# Fitting a nanobody to a phage protein

How can a binder cover a surface where greasy side chains lie beside charged ones? This site on a phage protein mixes both across helices and loops, so a nanobody must bury hydrocarbon while leaving each charge a partner or access to water. All structures and binding outcomes here are computer predictions, not measurements.

Target sequence: MSQLTSLTDFLIASMPKRAMQGFDSQMDEITFIPAQRDIGLGQYRIAVIRYNAVLTWERYPYREHDPKILMTLLMAWLSEDASGLLEETGLESELPEFDIDIIDQDTAIVVVTLPLADALDLIPDKDGPIPFDGQRWRLAAPDIWQADEVTVIPRTEGQA

Starting nanobody: EVQLVESGGGLVQPGGSLRLSCAASRFTDDIAFMYWVRQAPGKGLEWVSEINLLLGSTKYPDSVKGRFTISRDNAKNTLYLQMNSLRPEDTAVYYCAAREYGTYGPSSAGYFDYRGQGTLVTVSS

Predicted structure:
């Protein structure tokens, strides 16, 4: 759906439950970048949106999960920008901003801000909700997560 | 140990609807994501729906977006997949799956902590 959803899913899958308690995310200052073009296969990009992603942890357990691990995870995610949109829009050089405020001996408030972008791509669809250029369209879903193979490790087969 | 049991599969005509259910023995606090995945005859597994249990967000590939809806019933420990406007290419065994927090990131190839036995959906006239 969005780069923000991709990022937050990545963090949840990569961090322990205690580190994700009190976590919230939002999009701020959504603006449009003109990027109308034919993208092939009958599809059309009508715009790119740019926004400030704001990630907030109200009670980050900094003694149990080093904030440098979170910083490293964010940089790892950014370096593997699968969409290419951050590079294409020139946002690749805008790095995350961290604000860490220790509130007691166990917890901190952590706020992370970074710019993200999403394409608004149109797929021809005669029953679609979007009228444009004399025909009807639907929004493209984000790129499909594809695995050549899905692995399930049985929980009952011994010791890890 | 989480056990997942799927039900609701069957034979349906093109354009029809089915609702799949996945009963979990328990939803532990350690489960971060639940999924529906499918495997068509002679093909690999394809991800068809995800729900993020922390944030409540849902995700679908283009092949099913607008036709399939994932949801859950908090009180019954049950995950659902509502499938509408079914097509012959939707014929597959459908599996319910789950991932715990901290097991690996979204870029990892198809790892799940738990998977059910599957339920067959056949879309044919």
């Amino acid at each position: 759906m969005s780069q923000l959803t991709s990022l937050t899913d990545f963090l949840i899958a990569s961090m322990p439950k205690r580190a994700m308690q009190g976590f919230d995310s939002q999009m701020d200052e959504i603006t449009f970048i003109p990027a109308q073009r034919d993208i092939g296969l009958g599809q059309y990009r009508i715009a790119v949106i740019r926004y400030n992603a704001v990630l907030t942890w109200e009670r980050y357990p900094y003694r149990e999960h080093d904030p440098k691990i979170l910083m490293t995870l964010l940089m790892a995610w950014l370096s593997e920008d699968a969409s290419g949109l951050l590079e294409e829009t020139g946002l690749e050089s805008e790095l995350p901003e961290f604000d860490i405020d220790i509130i007691d001996q166990d917890t901190a408030i952590v706020v992370v801000t970074l710019p993200l972008a999403d394409a608004l791509d149109l797929i021809p669809d005669k029953d679609g909700p979007i009228p444009f250029d004399g025909q009807r369209w639907r929004l493209a879903a984000p790129d499909i997560w594809q695995a050549d193979e899905v692995t399930v490790i049985p929980r009952t087969e011994g010791q890890a | 140990e989480v056990q997942l049991v799927e039900s609701g599969g069957g034979l349906v005509q093109p354009g029809g609807s089915l609702r799949l259910s996945c009963a979990a023995s328990r939803f532990t606090d350690d489960i971060a994501f639940m999924y529906w995945v499918r495997q068509a005859p002679g093909k690999g597994l394809e991800w068809v729906s995800e729900i993020n249990l922390l944030l409540g967000s849902t995700k679908y590939p283009d092949s099913v977006k607008g036709r399939f809806t994932i949801s859950r019933d908090n009180a019954k420990n049950t995950l659902y997949l509502q499938m509408n406007s079914l097509r012959p290419e939707d014929t597959a065994v459908y599996y319910c799956a789950a991932r715990e927090y901290g097991t690996y990131g979204p870029s990892s190839a198809g790892y799940f902590d738990y998977r059910g036995q599957g339920t067959l959906v056949t879309v044919s006239s």

Numbering runs sequentially along each chain and follows no antibody scheme. Each variant is compared with the reference, the best design so far, beginning with the starting nanobody.

## E100W + G102Y

Would E100W + G102Y, both in CDR3, make the binder better?

Result: Probably not; it looks worse. In the reference, Glu100 forms a salt bridge with target Arg155, and Gly102 makes backbone hydrogen bonds to target Ala13 and Met15. The variant has no reliable pose, but losing the charge or crowding the backbone could be responsible.

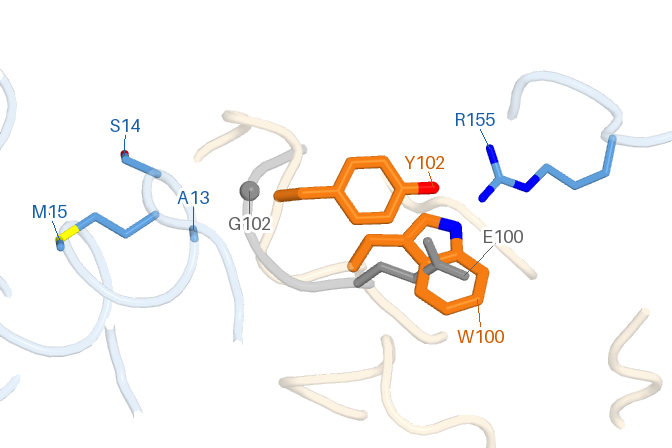
G102Y and E100W are overlaid on the reference pose near target Ala13, Met15 and Arg155, with old side chains gray, new ones orange and target residues blue. Each close-up shows one of several predicted models, with close polar atoms joined by dashes; the text goes by what most predictions agree on, which may be fewer bonds.

## L55T + Y104F

Which direction does predicted affinity move with L55T + Y104F?

Result: Downward. Leu55 in CDR2 rests against target Ile12 and Phe23, whereas Tyr104 in CDR3 only grazes target Ala13. The new contacts are uncertain, though a smaller, polar threonine plausibly suits that hydrophobic patch less well.

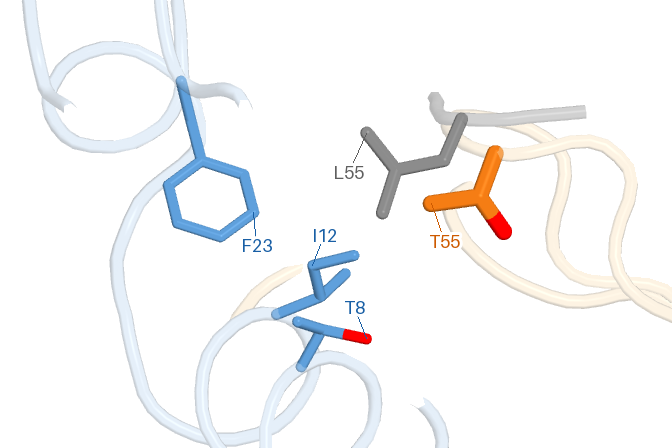
L55T is shown with target Thr8, Ile12 and Phe23.

## D30Q + S57E

If D30Q + S57E went into the binder, would the modelled complex be more or less stable?

Result: More stable, and this becomes the reference. In CDR1, Gln30 packs against target Lys17, which Asp30 hardly reaches, although neighbouring Asp29 loses its own packing there. In CDR2, Ser57 brushes target Thr5, while its glutamate replacement sits near target Asp9. Those like charges do not explain a gain, and neither mutation is tested alone.

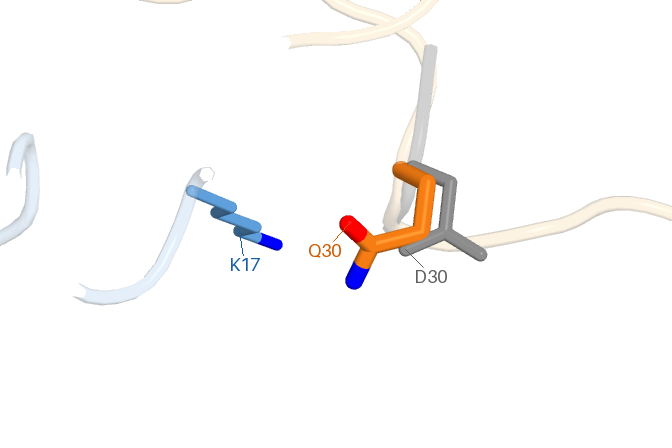
D30Q is shown with target Lys17.

## L54I + G110L

Is the L54I + G110L variant predicted to be the better binder?

Result: No, it is predicted to be far worse. Leu54 in CDR2 nestles against target Ile12, Met20 and Phe23, and Gly110 in CDR3 hydrogen-bonds to the backbone of target Thr151. The variant cannot be placed confidently. Isoleucine's branching may fit poorly, or leucine may obstruct the close approach that glycine allows.

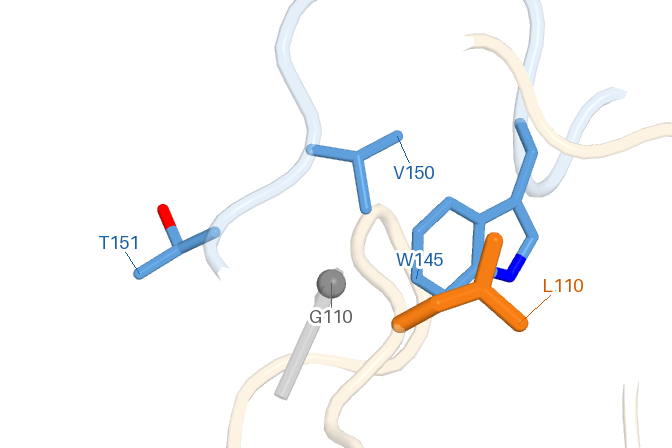
G110L is overlaid on the reference pose near target Trp145, Val150 and Thr151.

## D29G + Y111M

Does D29G + Y111M help or hurt predicted binding?

Result: It hurts. Asp29 in CDR1 holds target Lys17 through a salt bridge and a backbone hydrogen bond, while Tyr111 in CDR3 lies against target Ile153. No dependable pose emerges, so the missing charge and the missing ring both remain possible causes.

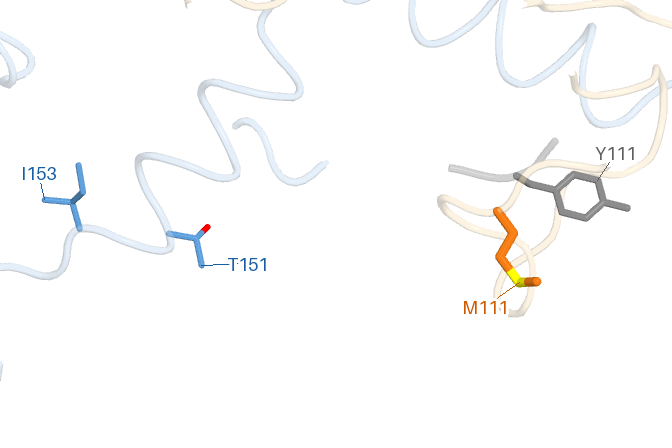
Y111M is shown with target Thr151 and Ile153.

## S107R + A109P

Would S107R + A109P, both in CDR3, make the binder better?

Result: Probably not; it looks unchanged, and the reference stays. Ser107 has no lasting contact, whereas Arg107 hydrogen-bonds to target Ser6 and leans on target Phe10. Pro109 packs against target Trp145, which Ala109 only skims. Added contacts need not improve a prediction.

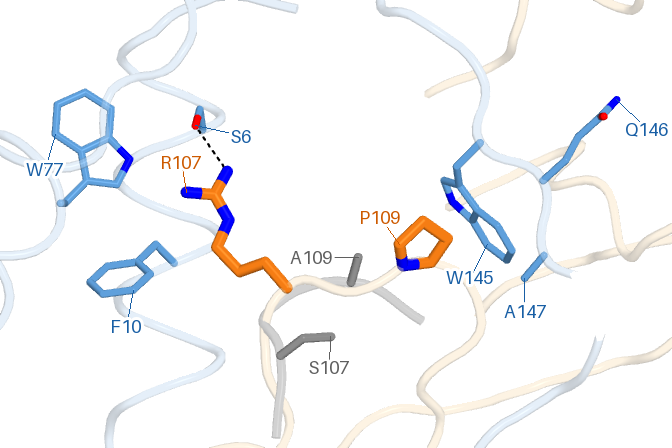
A109P and S107R are shown with target residues including Ser6, Phe10 and Trp145.

## D29Q + E100D

Which way does computed affinity move with D29Q + E100D?

Result: Sharply downward. The reference pairs Asp29 with target Lys17 and Glu100 with target Arg155. Glutamine removes one charge and aspartate shortens the other's reach, so both salt bridges may suffer, though there is no trustworthy pose to confirm it.

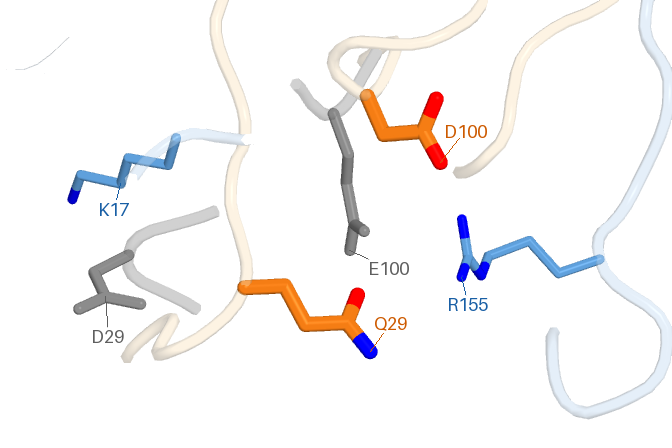
D29Q and E100D are overlaid on the reference pose near target Lys17 and Arg155.

## Q30D + G105V

With Q30D + G105V, would the modelled complex be more or less stable?

Result: About equally stable, so neither mutation is adopted here. Restoring Asp30 reduces its contact with target Lys17 to a light touch. Position 105 in CDR3 has no steady partner as glycine or valine, but binder Tyr104 gains packing against target Ala13. Either Gln30 matters little or the changes offset each other.

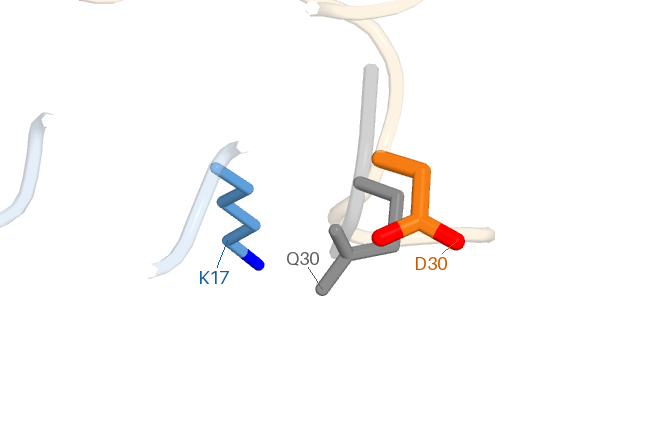
Q30D is shown with target Lys17.

## F33A + K59R

Is F33A + K59R expected to give the better binder?

Result: No, a much worse one is predicted. Phe33 in CDR1 covers target Asp9 and Ile12. Lys59 in CDR2 forms a salt bridge with that aspartate and lies against target Met1, Thr5 and Ile144. The variant's placement is unresolved; alanine may leave a gap, or arginine's broader tip may fit badly.

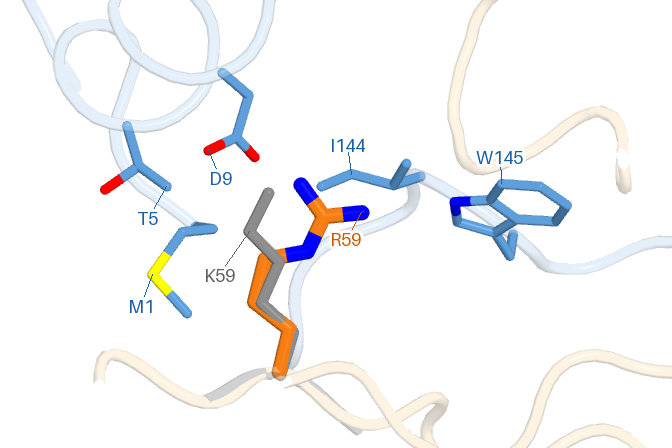
K59R is overlaid on the reference pose near target Met1, Thr5, Asp9 and Ile144.

## Q30D + A109G

Does Q30D + A109G help or hurt modelled binding?

Result: It hurts greatly. In the reference, Gln30 packs against target Lys17 and Ala109 grazes target Trp145; the variant finds no convincing pose. Because Q30D is tolerated alongside G105V, suspicion falls on Gly109. It may loosen CDR3, which would fit the tolerance of rigid proline at that position.

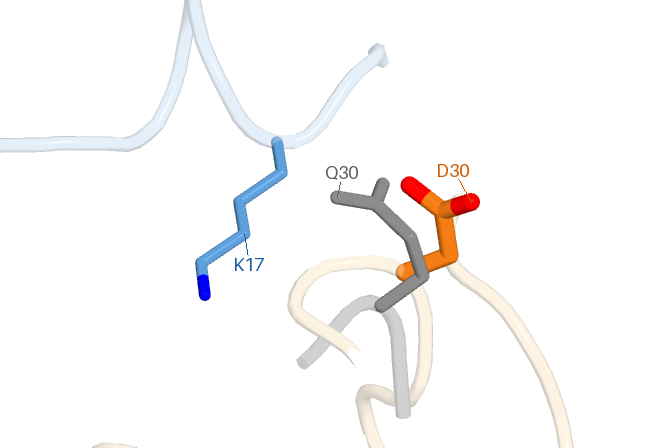
Q30D is overlaid on the reference pose beside target Lys17.

## G105V + D113N

Would G105V + D113N, both in CDR3, improve the binder?

Result: Probably, yes, and this becomes the reference. Val105 lightly touches target Ile153, where glycine has no steady contact. Asn113 gives up aspartate's packing and salt bridge with target Arg155 and merely brushes target Val152 and Ile153. Elsewhere, binder Leu45 and Tyr104 gain packing against target Glu149 and Ala13, respectively. The local contacts do not explain the gain, which may be indirect.

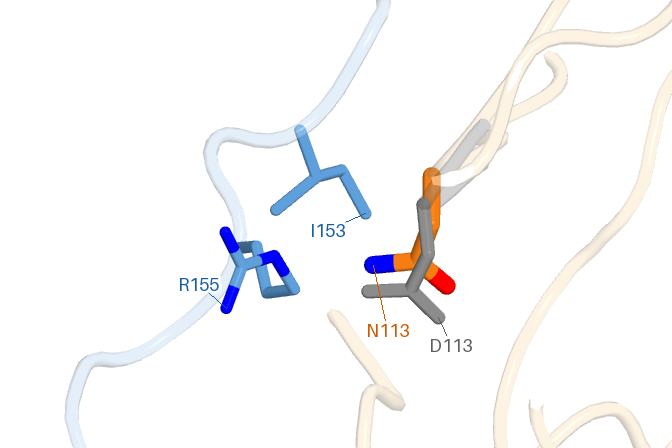
D113N is shown with target Ile153 and Arg155.

## S108Y + F112W

Where does predicted affinity go with S108Y + F112W in CDR3?

Result: Downward. Phe112 packs against target Val150 and makes backbone hydrogen bonds to target Thr151 and Ile153, whereas Trp112 only skims target Val152 and Pro154. Tyr108 replaces an unengaged serine and just reaches target Val152. The binder shifts and loses packing elsewhere, including Leu54 against target Phe23, suggesting that the added bulk is hard to accommodate.

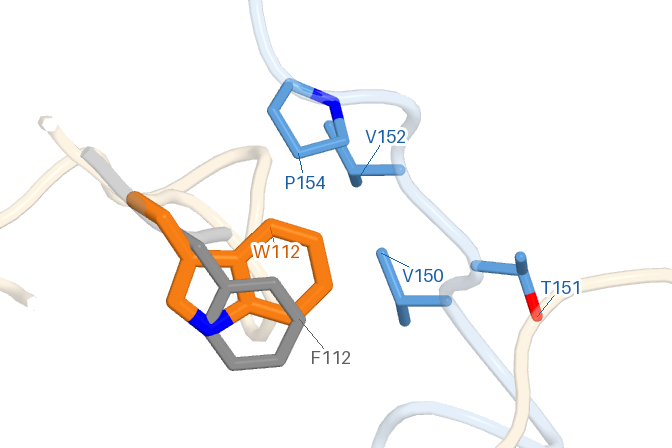
F112W is shown with target Val150, Thr151, Val152 and Pro154.

## R99T + S107R

If R99T + S107R went into CDR3, would the computed complex be more or less stable?

Result: About equally stable, and the reference stays. Neither position engages the target steadily before or after, so the earlier Arg107 contacts do not recur. Some packing disappears elsewhere, including binder Phe112 against target Val150, without evident cost.

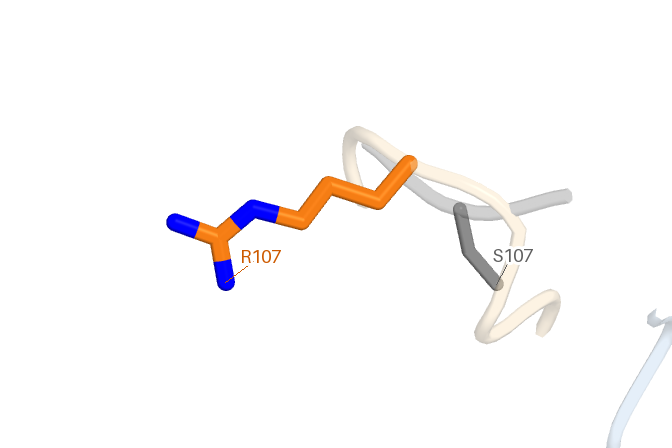
S107R is shown with no target residue close enough to draw.

## E50D + R99T

Is the E50D + R99T variant predicted to bind better?

Result: Yes, it is predicted better and becomes the reference. Glu50 in CDR2 sits close to target Asp9, while the shorter Asp50 has no persistent contact, which may ease repulsion. Binder position 99 remains unengaged. Since R99T brings no gain alongside S107R, E50D is the likelier contributor, though it is not tested alone.

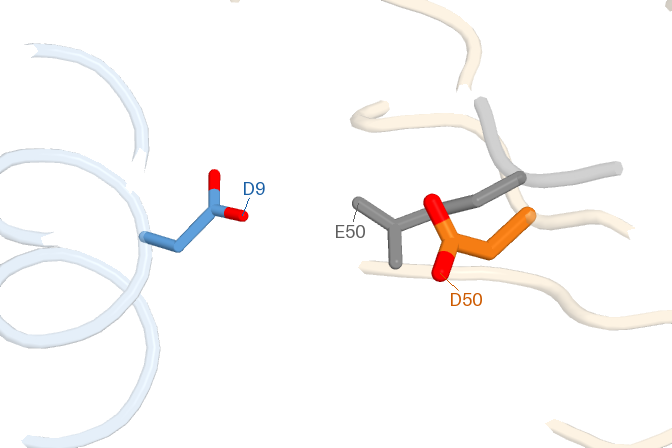
E50D is shown with target Asp9.

## G102R + F112R

Does G102R + F112R help or hurt predicted binding?

Result: It hurts badly. In the reference, Gly102 hydrogen-bonds to the backbone of target Ile12, Ala13 and Met15, and Phe112 now rests on target Trp145. The variant's contacts cannot be assigned, but long, charged arginines plausibly suit neither a tight backbone approach nor an aromatic contact.

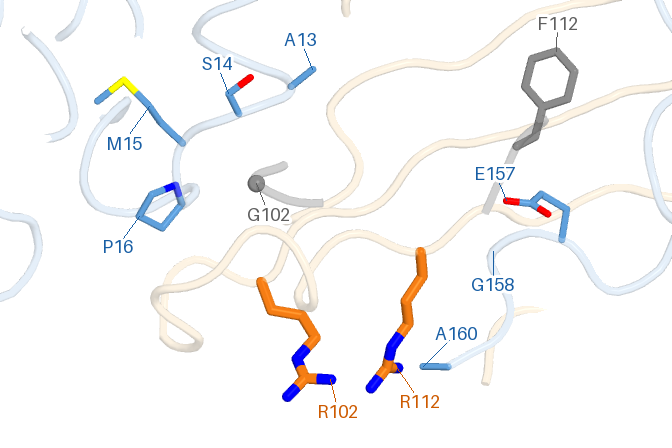
G102R and F112R are overlaid on the reference pose, with target residues including Ala13, Ser14, Met15 and Pro16.

## The resulting design

The best design overall carries D30Q + E50D + S57E + R99T + G105V + D113N. It is predicted to bind far better than the starting nanobody, with moderate confidence in its modelled interface.

Final sequence: EVQLVESGGGLVQPGGSLRLSCAASRFTDQIAFMYWVRQAPGKGLEWVSDINLLLGETKYPDSVKGRFTISRDNAKNTLYLQMNSLRPEDTAVYYCAATEYGTYVPSSAGYFNYRGQGTLVTVSS

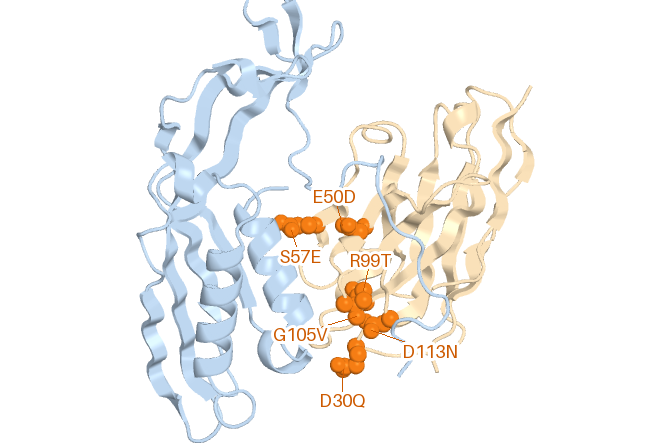
The whole final complex shows the target in pale blue and the binder in pale orange, with side chains that differ from the start as orange spheres.

## What this target wants

The predictions favor hydrophobic cover for target Ile12, Met20 and Phe23, supplied by the binder's aromatic Phe33 and Tyr101 and aliphatic Leu54 and Leu55. Binder Trp47 and Phe112 provide rings against target Trp145, and framework Leu45 meets target Val150. Binder residues 102 to 104 pair with the backbone around target Ala13, where glycine appears to suit position 102.

They also favor complementary charges: binder Asp29 for target Lys17, and binder Lys59 for target Asp9, supported by a hydrogen bond from Asn52. A shorter acid at binder position 50 looks preferable, although Glu57 shows that a like charge near target Asp9 can be tolerated.

Because the mutations come in pairs, the warnings are inferences. The predictions argue against bulk at binder Gly102 or Gly110, glycine at 109, replacing Phe112, shrinking Phe33 or Leu55, and disturbing the acids at 29 and 100.